# A nanobody against a Bacillota iron chaperone

The surface this nanobody covers on its target, an iron chaperone from Bacillota, is made of strands and loops that mix aromatic and charged side chains. All structures and outcomes here are predictions, untested by experiment.

Target: METLEEFLVKMDNPDHRSRTREVLEWTEAAFPELEARIAWNQPVFTHHGTFIIGFSTSKKHLAAAPEPAGIDRFAGEITEAGYDYTKQLIRIPWGTPVDFSLLKKIIQFNIEDKADCETFWRK

Starting nanobody: QVQLQESGGGLVQPGGSLRLSCAASGLRVSYVDVSWYRQAPGKERELVATTERFSGKIQYADSVKGRFTISRDNAKNTVSLQMNSLKPEDTAVYYCNLLYRNLFVEVDYWGQGTQVTVSS

Folding the sequences together gives this model.
């Protein structure tokens, strides 16, 4: 089974790897109730079997994937943090600080909003 | 291109059985959530059965629970709905639905539907 460490060691850029490790380790520490796993070769965090947030990387950014509802709810704060977003992804450029206060709000929102969710994805 | 071909519908007497099948091409059924929906004339489309890829959780509409069984066959790349103890109320067009979703995309694929008629 692939692990978060296996994902991290496959990253070629050491600065991107260090940033991504910081975010993943922060997520585990801030939300110990979440279960970390690898899906689609990407880090994913679940709560009681439902998807909460995933992460991916590119040459330009670390991306957070909190489902469209998590983006829609916080669209103004995402823009104020200096990030753009798509329907699925928040894009955190490698040169821009990670707003951990914003990530905490998004993750907490998803945990609460999906408390009764019995499916992997929102319906 | 993803294509879905439903089969197995037809005319059956009350109390009879049918097995619906949905053959997929261009997409592996092991990578998706699978659902069967039905739509009777003049009614809204309703969920009949679903099986979730990640948890394997299976849910049935109350009206079919204990009579219908959803399954998938990864080797044949098909999904099935076994329908037993059929009632006139089960008369509808039945559709298979495959939901592919990951961090980047969400795509539903729908079959064209197969008619099930339970004569009274």

Numbering runs sequentially along each chain, not by an antibody scheme. Replacements are always in the nanobody, in or beside its binding loops (CDRs). Each variant is made from, and compared with, the best design so far.

## 1. Positions 54, 101 and 103

Q: What follows from Phe54 to Leu in CDR2, with Arg101 to Ile and Leu103 to Pro in CDR3?

A: Predicted affinity falls sharply, and no reliable pose emerges. Phe54 originally lies against the target's Trp40 and Phe120, Arg101 forms a salt bridge with target Glu67, and Leu103 nestles among target Trp40, Gln42, Phe51, Gly54 and Ala65. Any of these could be missed.

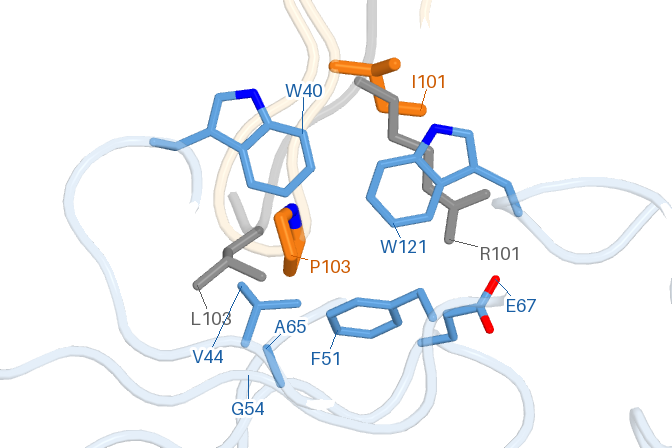
Leu103 to Pro and Arg101 to Ile near Trp40, Phe51 and Glu67, with old side chains gray, new ones orange and target residues blue. Dashes in these pictures mark polar contacts in a single prediction; the discussion ignores those that don't recur across predictions.

## 2. Positions 101 and 104

Q: How do Arg101 to Leu and Phe104 to Thr fare in CDR3?

A: The variant is predicted to bind far more weakly. Leucine cannot form a salt bridge, and threonine offers less surface than the ring resting on target Ser56 and Leu89. Without a dependable pose, the cause stays open.

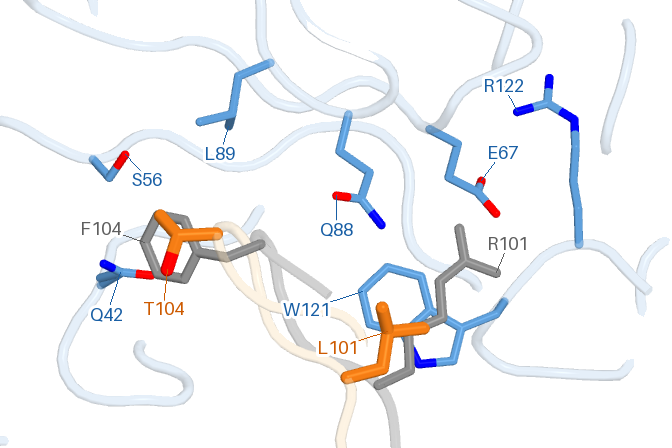
Arg101 to Leu and Phe104 to Thr near target Ser56, Glu67 and Leu89.

## 3. Positions 101 and 102

Q: Suppose Arg101 to Leu comes with Asn102 to Leu?

A: Predicted affinity drops steeply. These residues originally touch target Trp121 and Trp40, respectively. Leucine often suits aromatic neighbours, yet this pair yields no convincing complex.

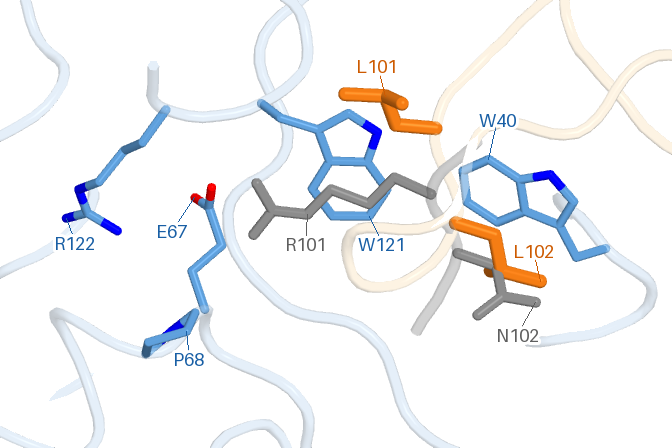
Arg101 to Leu and Asn102 to Leu near target Trp40, Glu67 and Trp121.

## 4. Positions 53 and 101

Q: What about Arg53 to Ala in CDR2, with Arg101 to Ala?

A: Modelled binding is much weaker, with the pose uncertain. Arg53 only grazes target Trp40, but two positive charges disappear together, and their effects cannot be separated.

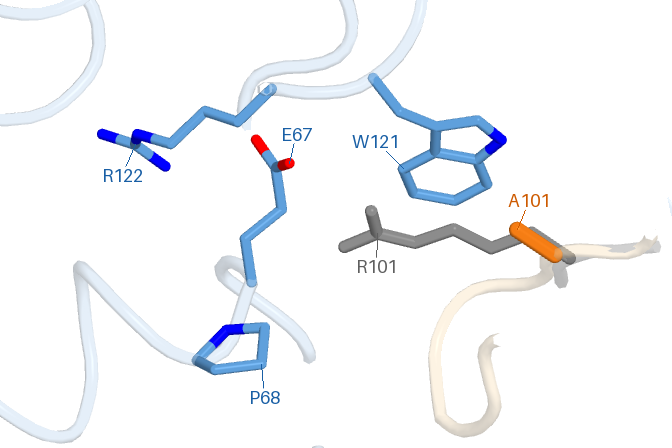
Arg101 to Ala, laid onto the earlier pose, near target Glu67 and Trp121.

## 5. Positions 54 and 101

Q: And Phe54 to Val with Arg101 to Ala?

A: A large fall in predicted affinity follows, and no pose is trustworthy. Short, branched valine probably cannot span target Trp40 and Phe120 as the ring does.

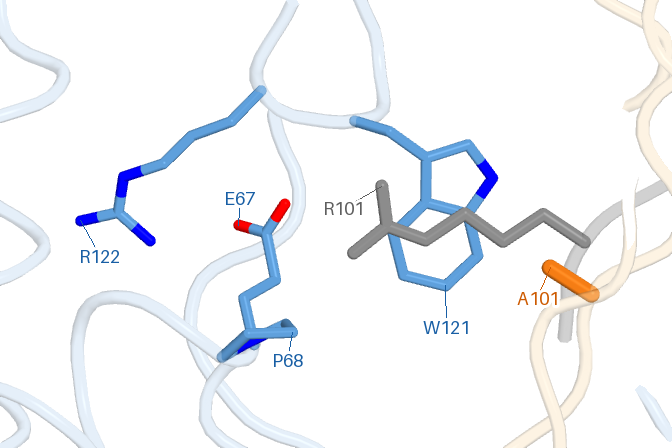
Arg101 to Ala near target Glu67, Pro68 and Trp121.

## 6. Positions 52 and 54

Q: What do Glu52 to Phe and Phe54 to Trp do in CDR2?

A: They greatly weaken predicted binding and leave the pose unresolved. Glu52 lies against target Thr119 and Phe120 and hydrogen-bonds to the latter's backbone. Phenylalanine's side chain cannot make that bond, and two enlarged residues may crowd the site.

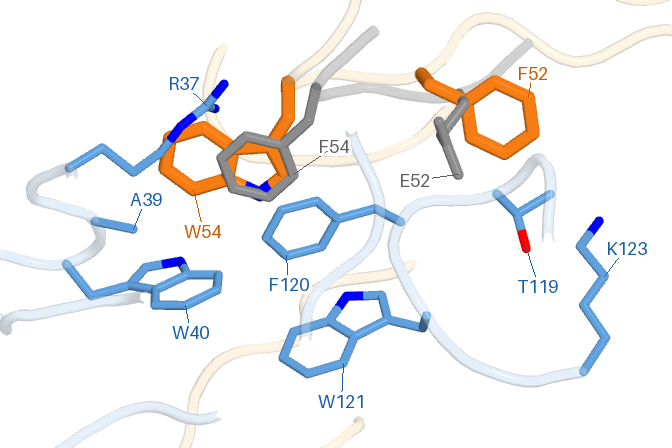
Glu52 to Phe and Phe54 to Trp near target Trp40, Thr119 and Phe120.

## 7. Positions 33, 54 and 101

Q: What comes of Asp33 to Ser in CDR1, Phe54 to Tyr and Arg101 to Glu?

A: Predicted affinity plunges, with no credible pose. Asp33 only brushes target Trp121. Glutamate at 101 may repel target Glu67, while tyrosine brings a hydroxyl to an aromatic contact.

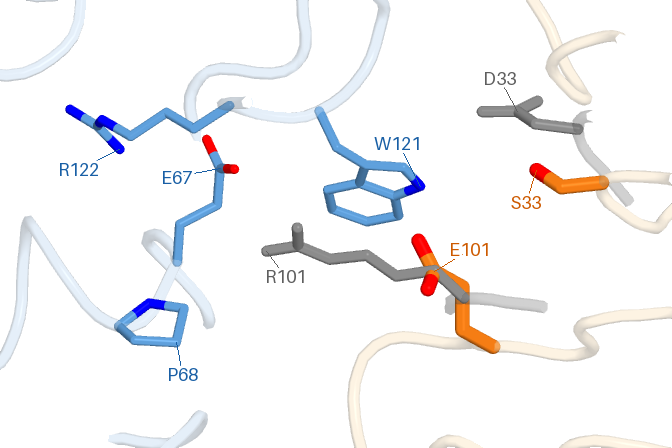
Arg101 to Glu and Asp33 to Ser near target Glu67 and Trp121.

## 8. Positions 31, 99 and 101

Q: Where do Tyr31 to Glu in CDR1, Leu99 to Tyr in CDR3 and Arg101 to Ala lead?

A: To much weaker predicted binding and no settled pose. Neither Tyr31 nor Leu99 steadily touches the target beforehand, so contacts say little about their part.

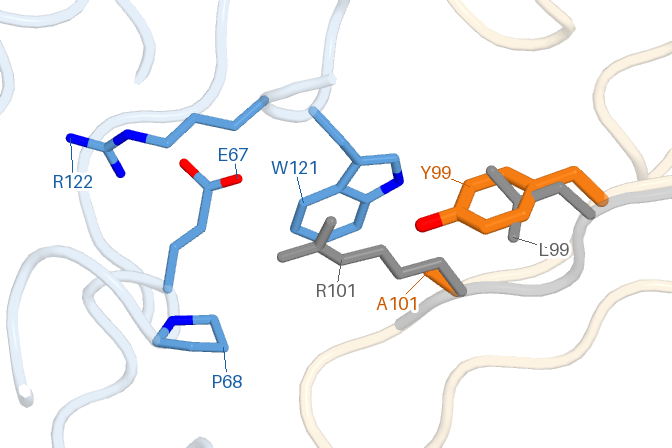
Arg101 to Ala and Leu99 to Tyr near target Glu67 and Trp121.

## 9. Positions 52, 101 and 103

Q: How does the nanobody take Glu52 to Tyr, Arg101 to Leu and Leu103 to Val?

A: It is predicted to bind far more weakly, with no clear placement. Tyrosine removes the carboxylate that bonds to target Phe120, and valine may not reach as deeply as Leu103.

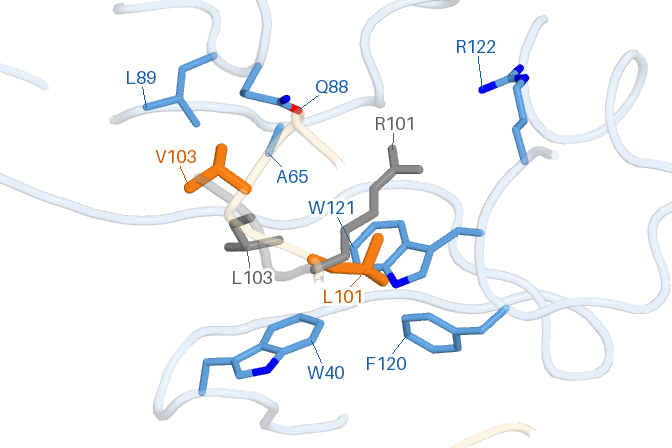
Leu103 to Val and Arg101 to Leu, laid onto the earlier pose, near target Trp40, Ala65 and Trp121.

## 10. Positions 104 and 105

Q: What happens with Phe104 to Ala and Val105 to Ile in CDR3?

A: Predicted affinity rises, and both replacements are carried forward. Ala104 gives up the ring's packing and merely skims target Gln88 and Leu89. Ile105 makes a backbone hydrogen bond to Gln88, which valine only brushed, and the nanobody's Leu103 additionally reaches target Phe55. Shedding bulk may let the loop settle better, though neither replacement is tried alone.

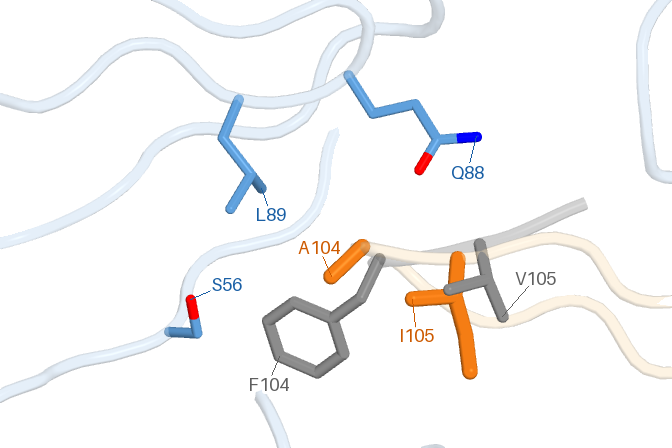
Phe104 to Ala and Val105 to Ile near target Ser56, Gln88 and Leu89.

## 11. Positions 54, 55 and 101

Q: What of Phe54 to Asn and Ser55 to Asn in CDR2, with Arg101 to Tyr?

A: Predicted binding weakens greatly, and the pose becomes unreliable. Ser55 has no steady contact to lose, but Phe54 now covers target Ala39, Trp40 and Phe120, a patch probably ill suited to a small polar amide.

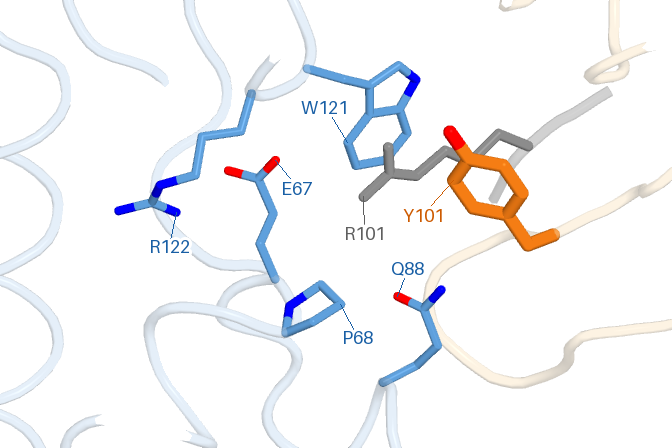
Arg101 to Tyr near target Glu67, Gln88 and Trp121.

## 12. Positions 53, 100 and 101

Q: How do Arg53 to Tyr, Tyr100 to Phe in CDR3 and Arg101 to Lys compare?

A: Predicted affinity falls, though less drastically. Tyr53 leans on target Trp40, while Phe100 and the nanobody's Phe54 lose touch with it. Lys101 keeps the contact with target Trp121 but not the salt bridge. The nanobody's Lys57 trades packing on target Glu118 for a hydrogen bond to its backbone. The gains apparently do not cover the losses.

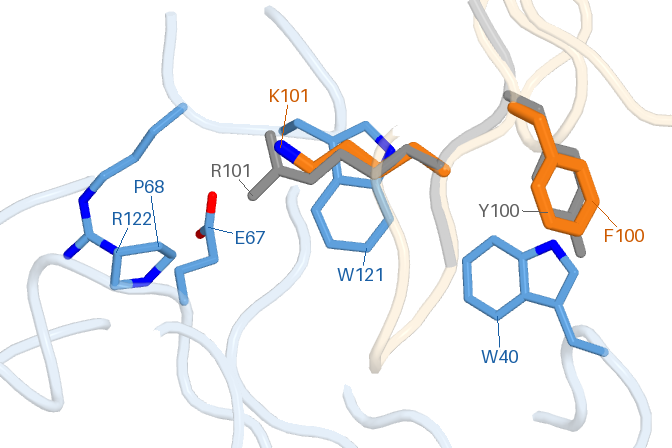
Arg101 to Lys and Tyr100 to Phe near target Trp40, Glu67 and Trp121.

## 13. Positions 54, 100 and 101

Q: What results from Phe54 to Val, Tyr100 to Trp and Arg101 to Met?

A: The variant is expected to bind much more weakly and lacks a firm pose. Position 54 again loses its ring, and tryptophan adds bulk where Tyr100 just grazes target Trp40. Either could contribute, as could methionine.

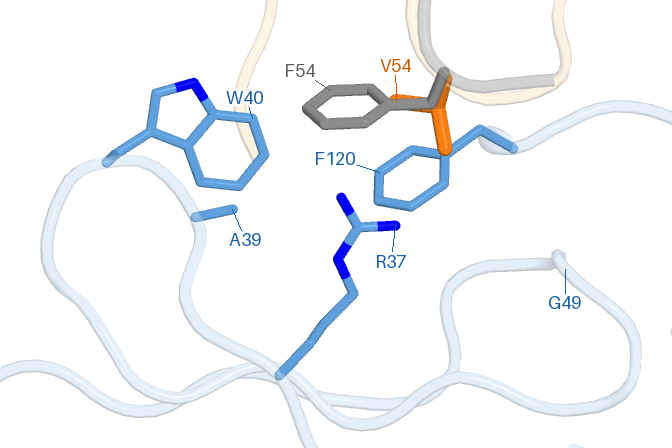
Phe54 to Val, laid onto the earlier pose, near target Ala39, Trp40 and Phe120.

## 14. Positions 52 and 105

Q: What if Glu52 to Leu accompanies Ile105 to Val?

A: Predicted affinity falls a long way, leaving no dependable pose. Val105 is compatible with a pose in the starting design, so suspicion rests more on leucine, whose side chain cannot hydrogen-bond to target Phe120.

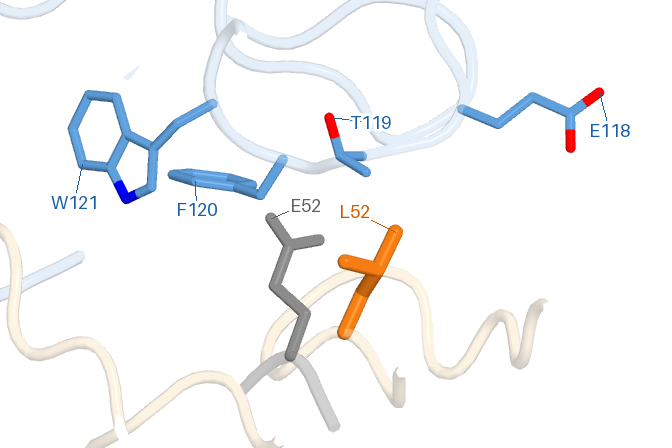
Glu52 to Leu near target Glu118, Thr119 and Phe120.

## 15. Positions 55, 101 and 106

Q: What is the effect of Ser55 to Thr, Arg101 to Ala and, in CDR3, Glu106 to Arg?

A: The variant is predicted to bind more tightly and becomes the best design so far. Thr55, with its extra methyl, gains contact with target Phe120. Ala101 loses the salt bridge but still touches target Trp121, now joined by the nanobody's Leu99. Arg106 hydrogen-bonds to the backbone of target Arg122, whereas glutamate only brushed target Gln88. The nanobody's Lys57 loses its packing on target Glu118.

The salt bridge is therefore dispensable here. Earlier Ala101 variants may have suffered from their other replacements, or lacked these compensating contacts.

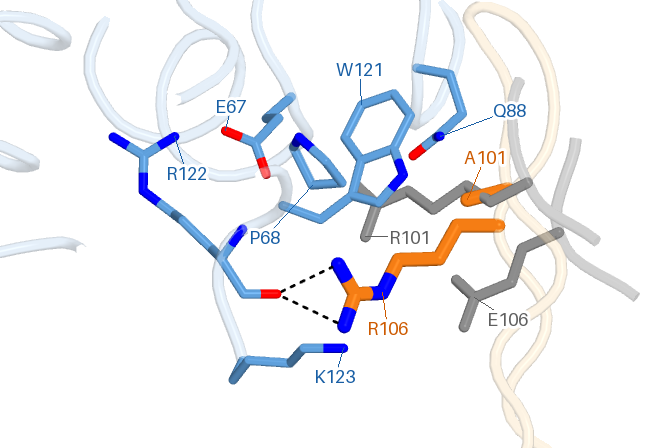
Arg101 to Ala and Glu106 to Arg near target Glu67, Trp121 and Arg122.

## 16. Positions 50, 52 and 103

Q: What do Thr50 to Asp in CDR2, Glu52 to Lys and Leu103 to Phe bring?

A: A steep loss of predicted affinity, with no reliable pose. Thr50 lightly touches target Thr119 and Lys123. Lysine reverses the charge at 52, and phenylalanine may overfill the hollow that Leu103 occupies.

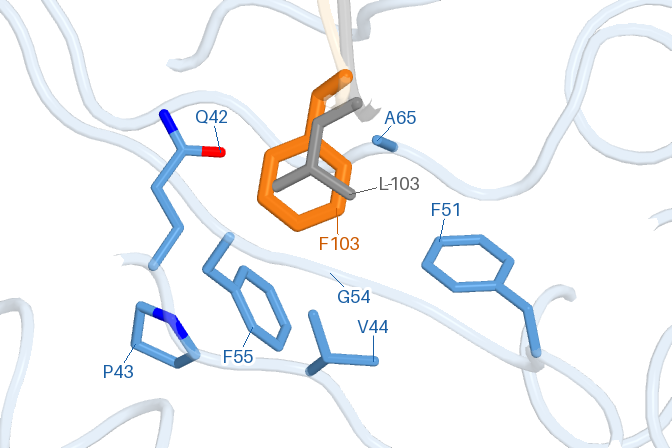
Leu103 to Phe near target Gln42, Phe51, Phe55 and Ala65.

## 17. Positions 50, 54 and 101

Q: How about Thr50 to Phe, Phe54 to Asn and Ala101 to Thr?

A: Predicted binding is far weaker. Phe50 stays marginal and Thr101 still meets target Trp121, but Asn54 keeps only Phe120 of the ring's current partners, target Arg37, Ala39 and Phe120. The nanobody's Leu99 and Arg106 lose their recently gained contacts, which a new hydrogen bond from its Gln59 to target Lys123 apparently cannot offset.

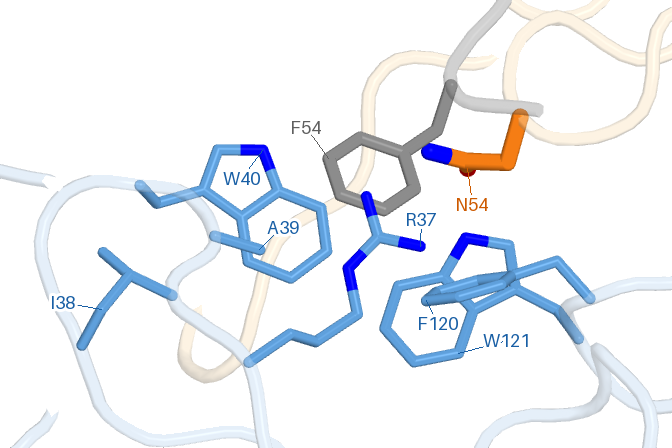
Phe54 to Asn near target Arg37, Ala39 and Phe120.

## 18. Positions 54, 57 and 106

Q: What follows from Phe54 to Pro and Lys57 to Gln in CDR2, with Arg106 to Asn?

A: Predicted affinity falls heavily. Pro54 touches target Trp40 and Phe120 but leaves Arg37 and Ala39. Gln57 loses lysine's faint contacts with target His48 and Glu118. Asn106, probably too short to bond to target Arg122, merely skims Gln88.

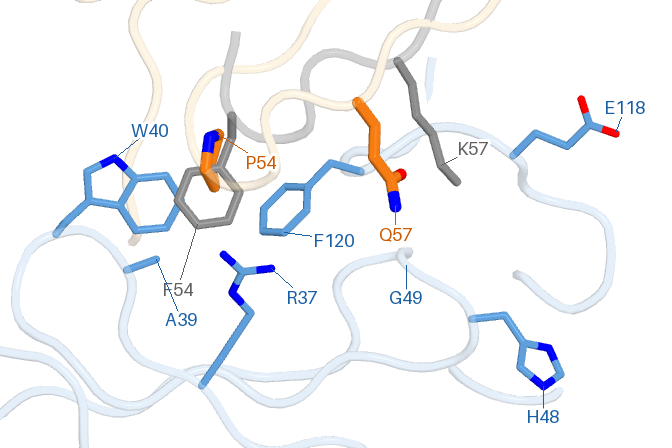
Phe54 to Pro and Lys57 to Gln near target Trp40, Glu118 and Phe120.

## What the predictions favor

The best design overall is variant 15, carrying Ser55 to Thr, Arg101 to Ala, Phe104 to Ala, Val105 to Ile and Glu106 to Arg. It is predicted to bind far more tightly than the start, with moderate confidence in its interface.

Final nanobody: QVQLQESGGGLVQPGGSLRLSCAASGLRVSYVDVSWYRQAPGKERELVATTERFTGKIQYADSVKGRFTISRDNAKNTVSLQMNSLKPEDTAVYYCNLLYANLAIRVDYWGQGTQVTVSS

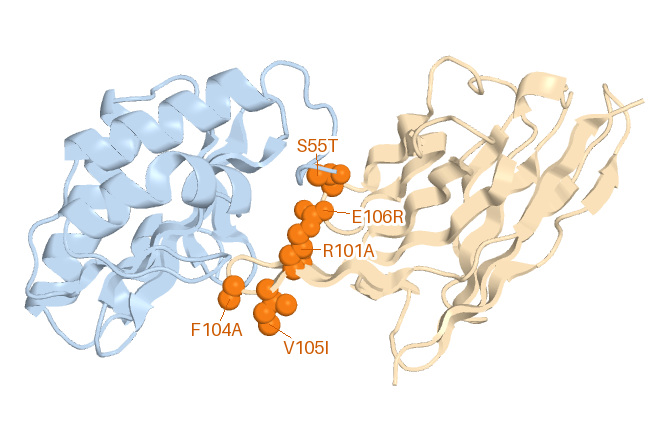
The final complex, with the target pale blue, the nanobody pale orange and side chains that differ from the start as orange spheres.

Because replacements always come in groups, preferences at single positions are inferences. The predictions favor three anchors: Glu52 bonding to the backbone of target Phe120, Phe54 spanning target Arg37, Ala39 and Phe120, and Leu103 filling the hollow by target Trp40, Phe51 and Phe55.

Around them, the models favor Thr55 against target Phe120, Asn102 against Trp40, Leu99 and a small Ala101 against Trp121, a long Arg106 reaching the Arg122 backbone, and Asp33 pairing with Lys123. Alanine at 104 with isoleucine at 105 is preferred to the original pair.

Avoid removing the carboxylate at 52, swapping the ring at 54, or reshaping the leucine at 103: every variant that does so is predicted to bind far more weakly.